The target is a J domain-containing protein from Emiliania huxleyi; the sequence used may be just one domain of it.

Target sequence: YYDMMEVAPTAPYAEIKKGYKRMSLKVHPDKVMERADVDEDEASEAFRALKAAYDVLNDSQLRDVYDKFG

The binder is an antibody Fv, numbered sequentially along each chain. Its residues are marked HC (heavy chain) or LC (light chain), and unmarked residues are the target's.

Starting design: VH: EVQLQQSGAELVKPGASVKLSCTASGFTLSDGFVHWVKQRPEQGLEWIGRIVPRYGITRYDPKFQGKATITADTSSNSAYLQVSSLTSEDTAVYYCARESPLSPDENYWGQGTSVTVSS VL: DIQMTQTTSSLSASLGDRVTISCRASQDIQFFLNWYQQKPDGTVKLLIYYTDDLKSGVPSRFSGSGSGTDYSLTISNLEQEDVATYFCQQSLSPPYTFGGGTKLEIK

Predicted structure:
Amino acid sequence: YYDMMEVAPTAPYAEIKKGYKRMSLKVHPDKVMERADVDEDEASEAFRALKAAYDVLNDSQLRDVYDKFG
Amino acid sequence: EVQLQQSGAELVKPGASVKLSCTASGFTLSDGFVHWVKQRPEQGLEWIGRIVPRYGITRYDPKFQGKATITADTSSNSAYLQVSSLTSEDTAVYYCARESPLSPDENYWGQGTSVTVSS
Amino acid sequence: DIQMTQTTSSLSASLGDRVTISCRASQDIQFFLNWYQQKPDGTVKLLIYYTDDLKSGVPSRFSGSGSGTDYSLTISNLEQEDVATYFCQQSLSPPYTFGGGTKLEIK
């Protein structure tokens, strides 16, 4: 999950938010349509996966479980 | 200077169509999205739709499907909004706006075009 | 469709005040929230994009915050030039809907 947001596993929540915001623009299924090299379905999958990862890393309990078990 | 220049005010009769223009200067329209926004007198803003000028790809609010048509001509650096079957409900100011999705700071609005539908 | 609600339609404040304008989405918009200023002459400008990123050239007395469904625009040290109507807009999914606007006046 940390790699998806390009942040360190030790990153504070503020850095996780910044990483999420930056990466969500790059994979947003409607906003990527200006680029010829992007598959909309792949962008949608990445966007949903990124949101799911953010919901885990932004929650203290879910983040702790993720850090222990993957 | 970066600008979106919109065409002049229109006074039109019910049942007609109108075609509004939005021309970019200081940047290339094919690098992003062009949105169209409607504002009726003393009302809020309504998103009509947007076009990706490089590819001609459009999306519309379902409320404007069949009422509005958005096109672009990258050779003239211009986007267009056609509003058909005009009624008094179409009397509004129409704005175009540029979005650069990966550079959101590069957002600019045209000055608006007033359309008045009167009998 | 995602509905955007600005419950305060007009707001009156004094020069130098700090004002907060609220915006609520009908569902999680994942920080995809813009703020626009419409001057009395009809001129529309982007102030803040992506919840809290300030557009270049916008005074630092403007700031944004929020997450999920609840967002706000704060104007500190209110100036006469801030007399305008302020609109939020969600930019998560089409149609990219606007709030009803909040008209700010100086008393």

The site is mostly helical, with basic K17, K21, K31 and K51, acidic D30, E34 and E40, and nonpolar surface from Y20, L25, M33, F47 and Y54. All structures and outcomes here are computed, and none has been measured.

## Variant 1: HC D31Y and LC L92P

HC D31 grazes E34. LC L92 packs against F47 and hydrogen-bonds to H28 through its backbone. Do these swaps strengthen or weaken the starting complex?

Prediction: They weaken it greatly. The model cannot place this variant reliably, so its contacts offer no explanation.

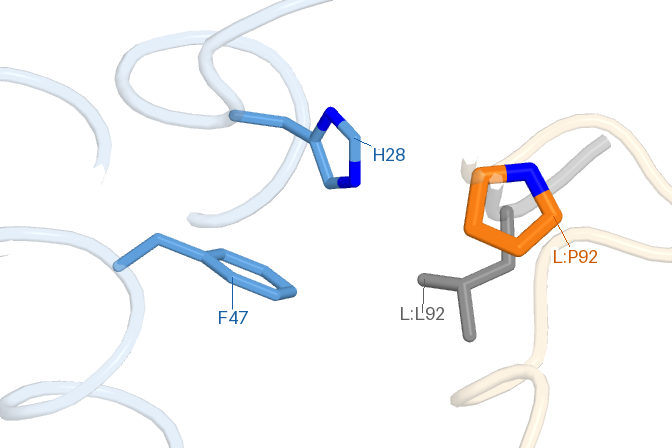
LC L92P near H28 and F47, with the old side chain gray, the new one orange and target residues blue. The close-ups each come from a single predicted structure, whose polar contacts are dashed; the discussion ignores those that don't recur across predictions.

## Variant 2: HC R54K

HC R54, in CDR-H2, only brushes E34. What's the binding verdict on lysine?

Prediction: Indifferent, with no real change. Lysine keeps both the charge and the marginal contact, so probably little is at stake.

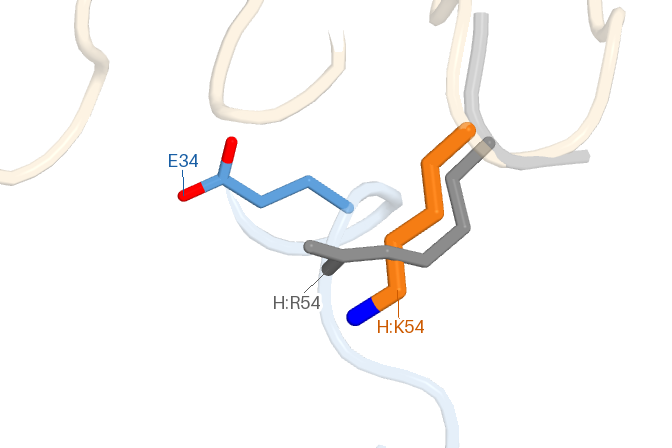
HC R54K beside E34.

## Variant 3: HC F33D and LC D53N

HC F33 rests against D30, K31 and E34, while LC D53 forms a salt bridge with K21. Is this variant expected to keep, gain or lose binding?

Prediction: Likely to lose binding. HC D33 finds no lasting contact, and neutral LC N53 hardly reaches K21. The missing ring, the missing charge or both could be responsible.

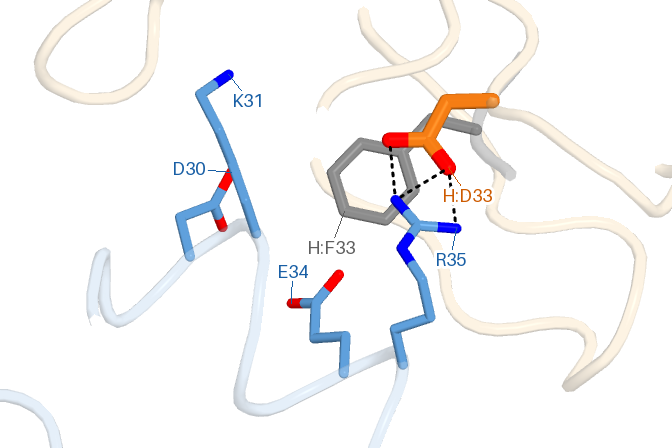
HC F33D with D30, K31, E34 and R35.

## Variant 4: HC Y55Q and HC P101A

HC Y55 lies against E34 and A36, and HC P101 against K31 and E34. Do these swaps strengthen or weaken the complex?

Prediction: They strengthen it, and this becomes the running best. HC Q55 hydrogen-bonds to the M33 backbone. HC A101 still touches K31 and adds a backbone hydrogen bond to E34, which also gains one from HC S100. Removing proline frees a backbone NH, which may help, but neither swap is tested alone.

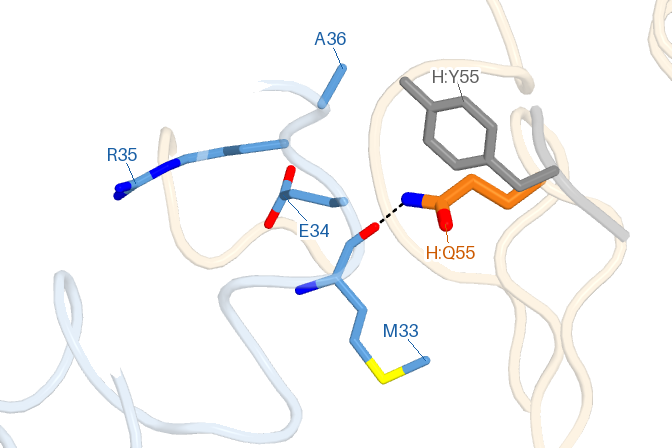
HC Y55Q with M33, E34, R35 and A36.

## Variant 5: HC R50G

HC R50 forms a salt bridge with D30. What's the binding verdict on glycine?

Prediction: Unfavorable, with weaker binding. Glycine has no side chain to reach D30, and the lost charge pair probably outweighs a new backbone hydrogen bond from HC L102 to E34.

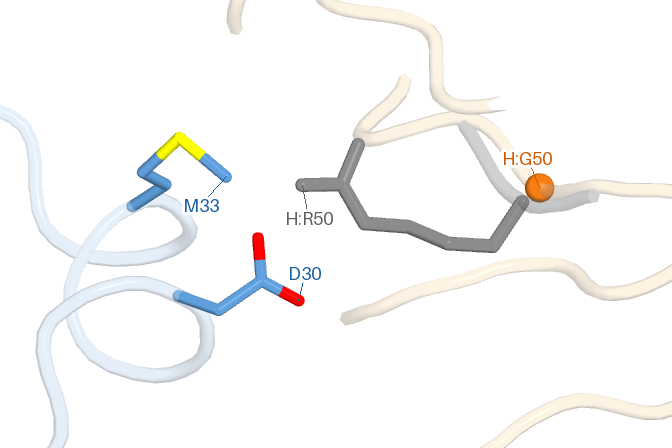
HC R50G near D30 and M33.

## Variant 6: HC V52D and HC A101I

In the running best, HC V52 packs against M33, while HC A101 touches K31 and bonds to E34. Should this variant keep, gain or lose binding?

Prediction: Likely to lose a great deal. HC D52 scarcely meets M33. HC I101 reaches L25 and K31, but the hydrogen bonds from HC positions 55, 100 and 101 disappear. Charge beside methionine or extra bulk in CDR-H3 may be the cause.

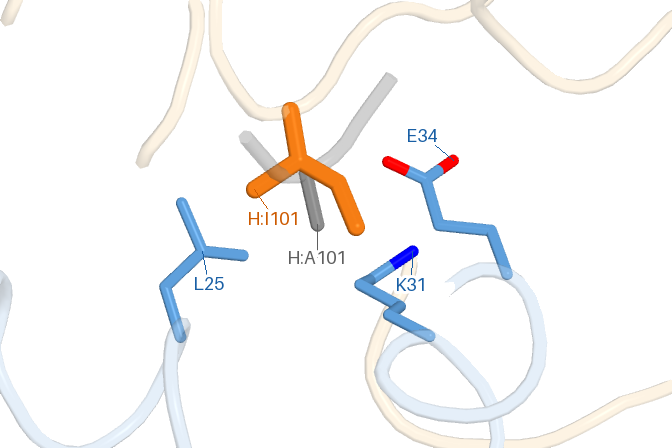
HC A101I with L25, K31 and E34.

## Variant 7: HC D31L and LC L92P

HC D31 now has no stable target contact, while LC L92 still holds H28 and F47. Do these swaps strengthen or weaken the complex?

Prediction: They weaken it greatly. HC L31 stays off the target. LC P92 touches H28 but loses the hydrogen bond and the F47 packing. Proline, shared with variant 1, is the likelier cause, although both variants also replace HC D31.

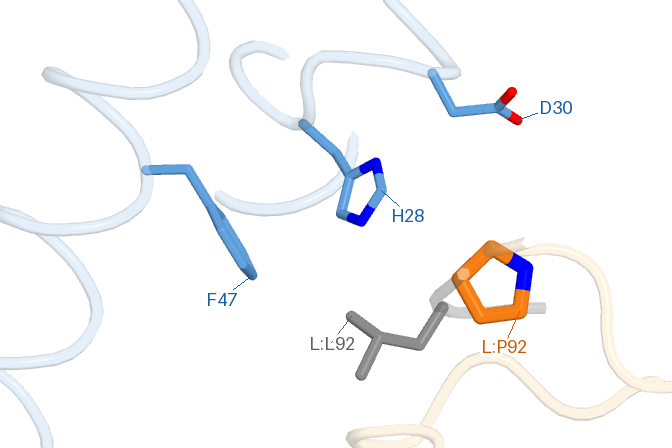
LC L92P with H28, D30 and F47.

## Variant 8: HC S100R

HC S100, in CDR-H3, hydrogen-bonds to E34. What's the binding verdict on arginine?

Prediction: Indifferent, with no real change. A salt bridge to E34 forms, while HC L102 shifts from E34 and R35 to L25 and K26. One set of contacts seems to be traded for another of similar worth.

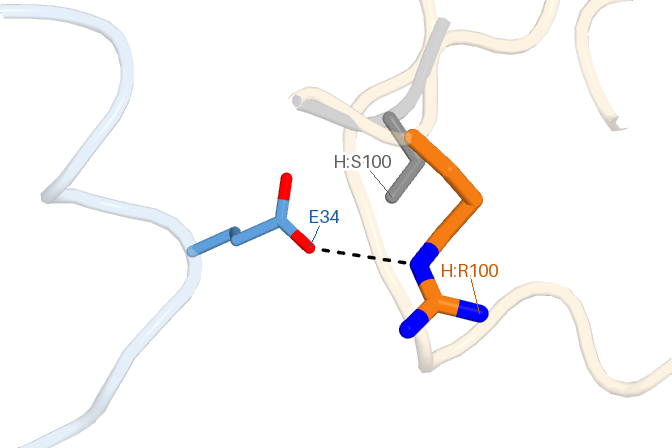
HC S100R beside E34.

## Variant 9: HC S100Q and LC Y50F

HC S100 bonds to E34. LC Y50 packs against K21 and L25 and hydrogen-bonds to K21 and S24. Is binding expected to be kept, gained or lost?

Prediction: Likely to be kept. HC Q100 only skims E34. LC F50 retains the packing and its own backbone bond to K21, but loses the bonds to S24 and the K21 backbone. The lost bonds appear dispensable, though new CDR-H3 packing against L25 and K26 may compensate.

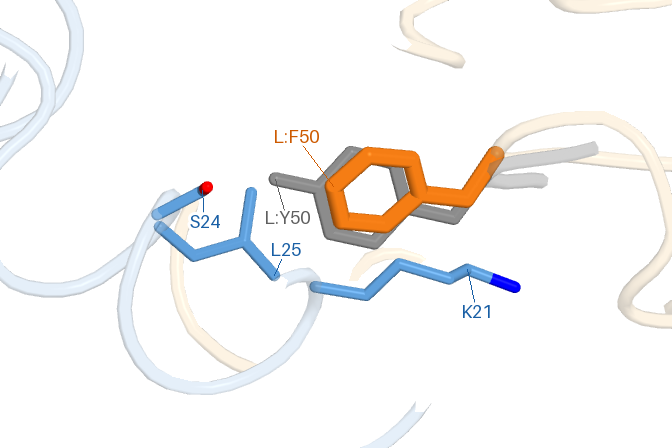
LC Y50F with K21, S24 and L25.

## Variant 10: LC S91K

The backbone of LC S91, in CDR-L3, hydrogen-bonds to K31. Does lysine strengthen or weaken the complex?

Prediction: It weakens it. The backbone bond survives, but a positive charge now sits close to K31, whose salt bridge with HC E99 is lost. Repulsion is the likely reason.

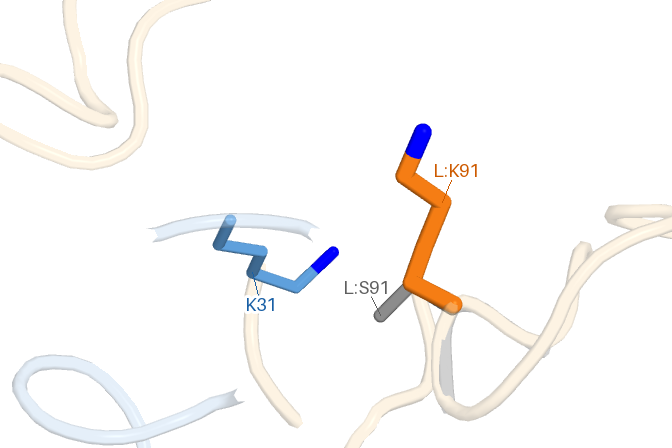
LC S91K beside K31.

## Variant 11: HC R59Y and LC Y50I

HC R59 forms a salt bridge with D30, and LC Y50 contacts K21, S24 and L25. What's the binding verdict?

Prediction: Indifferent, with no real change. HC Y59 loses hold of the target, while LC I50 keeps the packing and its backbone bond to K21. HC R50 may suffice for D30, or one swap may offset the other.

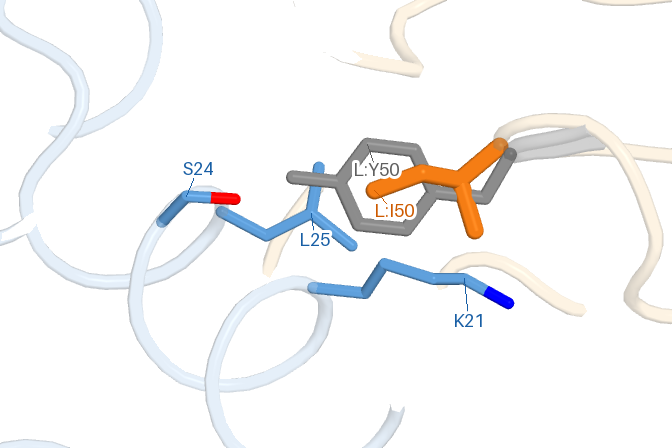
LC Y50I with K21, S24 and L25.

## Variant 12: LC F31I

LC F31, in CDR-L1, lies across K17, Y20, K21 and Y54. Should isoleucine keep, gain or lose binding?

Prediction: Likely to lose binding. Isoleucine misses Y54, and the hydrogen bonds from HC Q55 and HC S100 also vanish. A ring's reach seems useful on this broad patch.

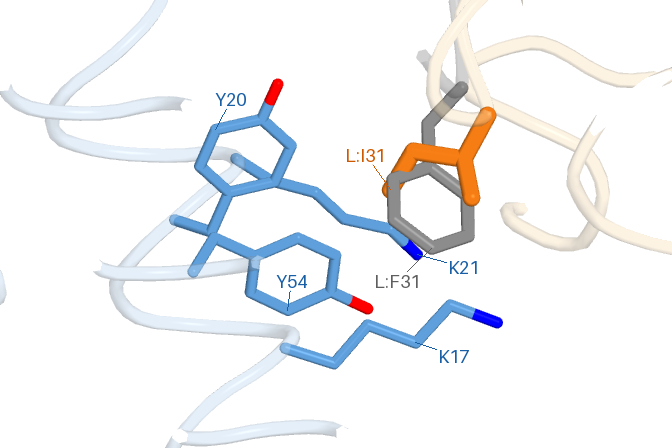
LC F31I with K17, Y20, K21 and Y54.

## Variant 13: LC Q30D

LC Q30 hydrogen-bonds to Y20 and leans on K51. Does aspartate strengthen or weaken the complex?

Prediction: It weakens it. Aspartate keeps the Y20 bond and adds a salt bridge with K51, while LC Y50 loses its bond to the K21 backbone. These contacts do not clearly explain the decline.

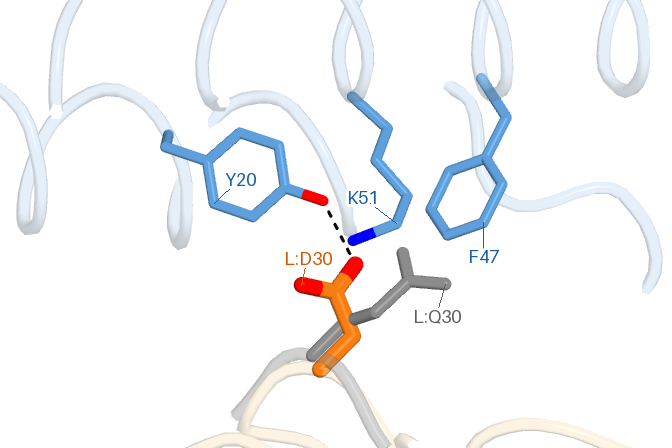
LC Q30D with Y20, F47 and K51.

## Variant 14: HC R50S and HC R59S

Both arginines, in CDR-H2, form salt bridges with D30. What's the binding verdict on two serines?

Prediction: Unfavorable, with weaker binding. Neither serine holds a contact, and LC Y96 loses its hydrogen bond to D30 too. As variant 5 suggests, D30 seems to need a long, positive partner.

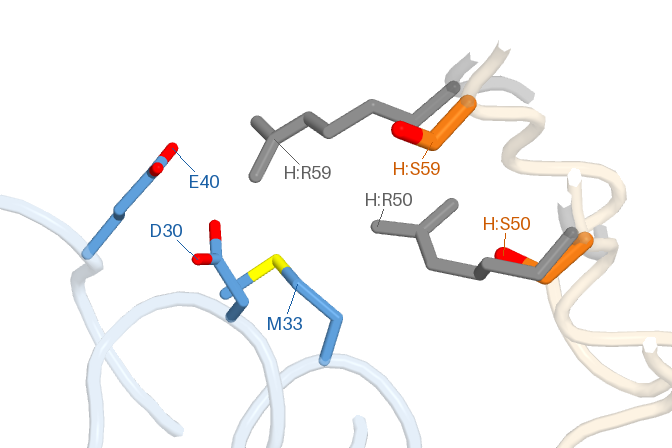
HC R50S and HC R59S with D30, M33 and E40.

## Variant 15: LC F31Y

LC F31 covers K17, Y20, K21 and Y54. Is tyrosine expected to keep, gain or lose binding?

Prediction: Likely to keep it. The packing persists, and an added hydrogen bond to Y54 brings no clear benefit. Together with variant 12, this suggests that the ring is what counts.

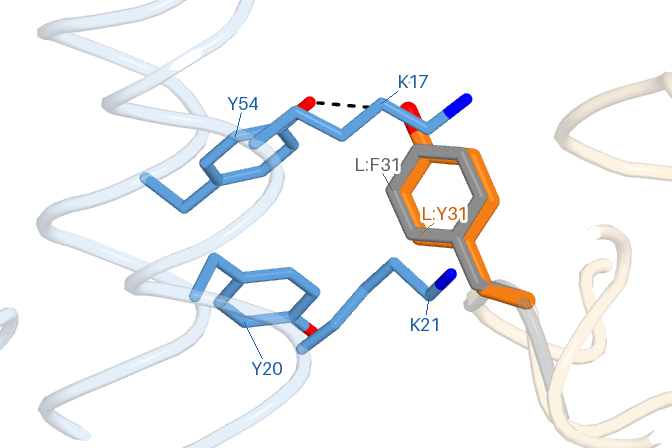
LC F31Y with K17, Y20, K21 and Y54.

## Variant 16: LC Y50T

LC Y50, in CDR-L2, packs against K21 and L25 and bonds to K21 and S24. Does threonine strengthen or weaken the complex?

Prediction: It strengthens it, and this becomes the running best. Threonine keeps only its backbone bond to K21 and the L25 packing, so no new contact explains the gain. A small polar residue may fit more easily than tyrosine, phenylalanine or isoleucine, though the last two appear only alongside other swaps.

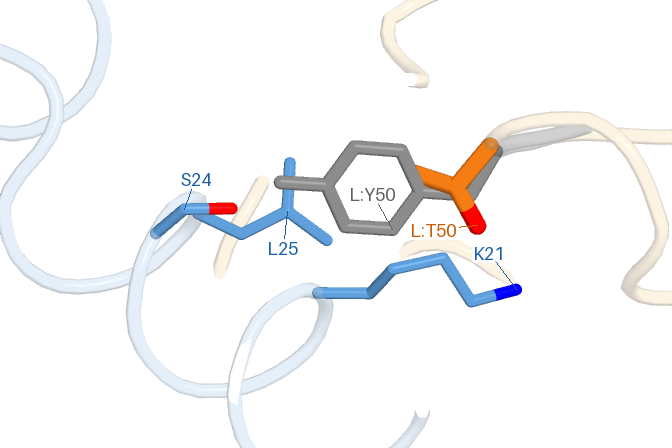
LC Y50T with K21, S24 and L25.

## What the target wants

Variant 16 is the overall best, carrying HC Y55Q, HC P101A and LC Y50T. It is predicted to bind far better than the start, with moderate confidence in the modelled interface.

Final design: VH: EVQLQQSGAELVKPGASVKLSCTASGFTLSDGFVHWVKQRPEQGLEWIGRIVPRQGITRYDPKFQGKATITADTSSNSAYLQVSSLTSEDTAVYYCARESALSPDENYWGQGTSVTVSS VL: DIQMTQTTSSLSASLGDRVTISCRASQDIQFFLNWYQQKPDGTVKLLIYTTDDLKSGVPSRFSGSGSGTDYSLTISNLEQEDVATYFCQQSLSPPYTFGGGTKLEIK

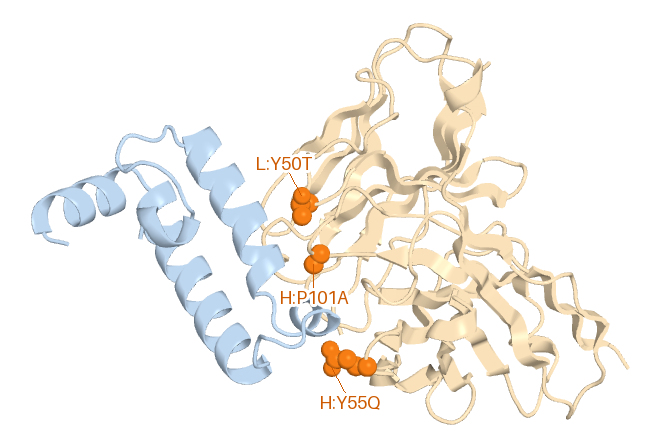
The final complex, with the target pale blue, the binder pale orange and side chains that differ from the start as orange spheres.

The predictions favor arginine at HC 50 facing D30, an aromatic ring at LC 31 reaching Y54, glutamine at LC 30 and small threonine at LC 50. They also favor HC Q55 with HC A101, hydrogen-bonding to M33 and E34. HC E99 stays paired with K31, and paired swaps tentatively support keeping nonpolar HC F33, HC V52 and LC L92, plus acidic LC D53. HC 54 and HC 100 appear more tolerant.

The predictions disfavor positive charge at LC 91 beside K31, aspartate at LC 30 and stripping D30 of its arginine partners. Proline at LC 92, aspartate at HC 33 or HC 52, and bulk at HC 101 are suspect, though never isolated. An added salt bridge or hydrogen bond does not by itself ensure stronger predicted binding.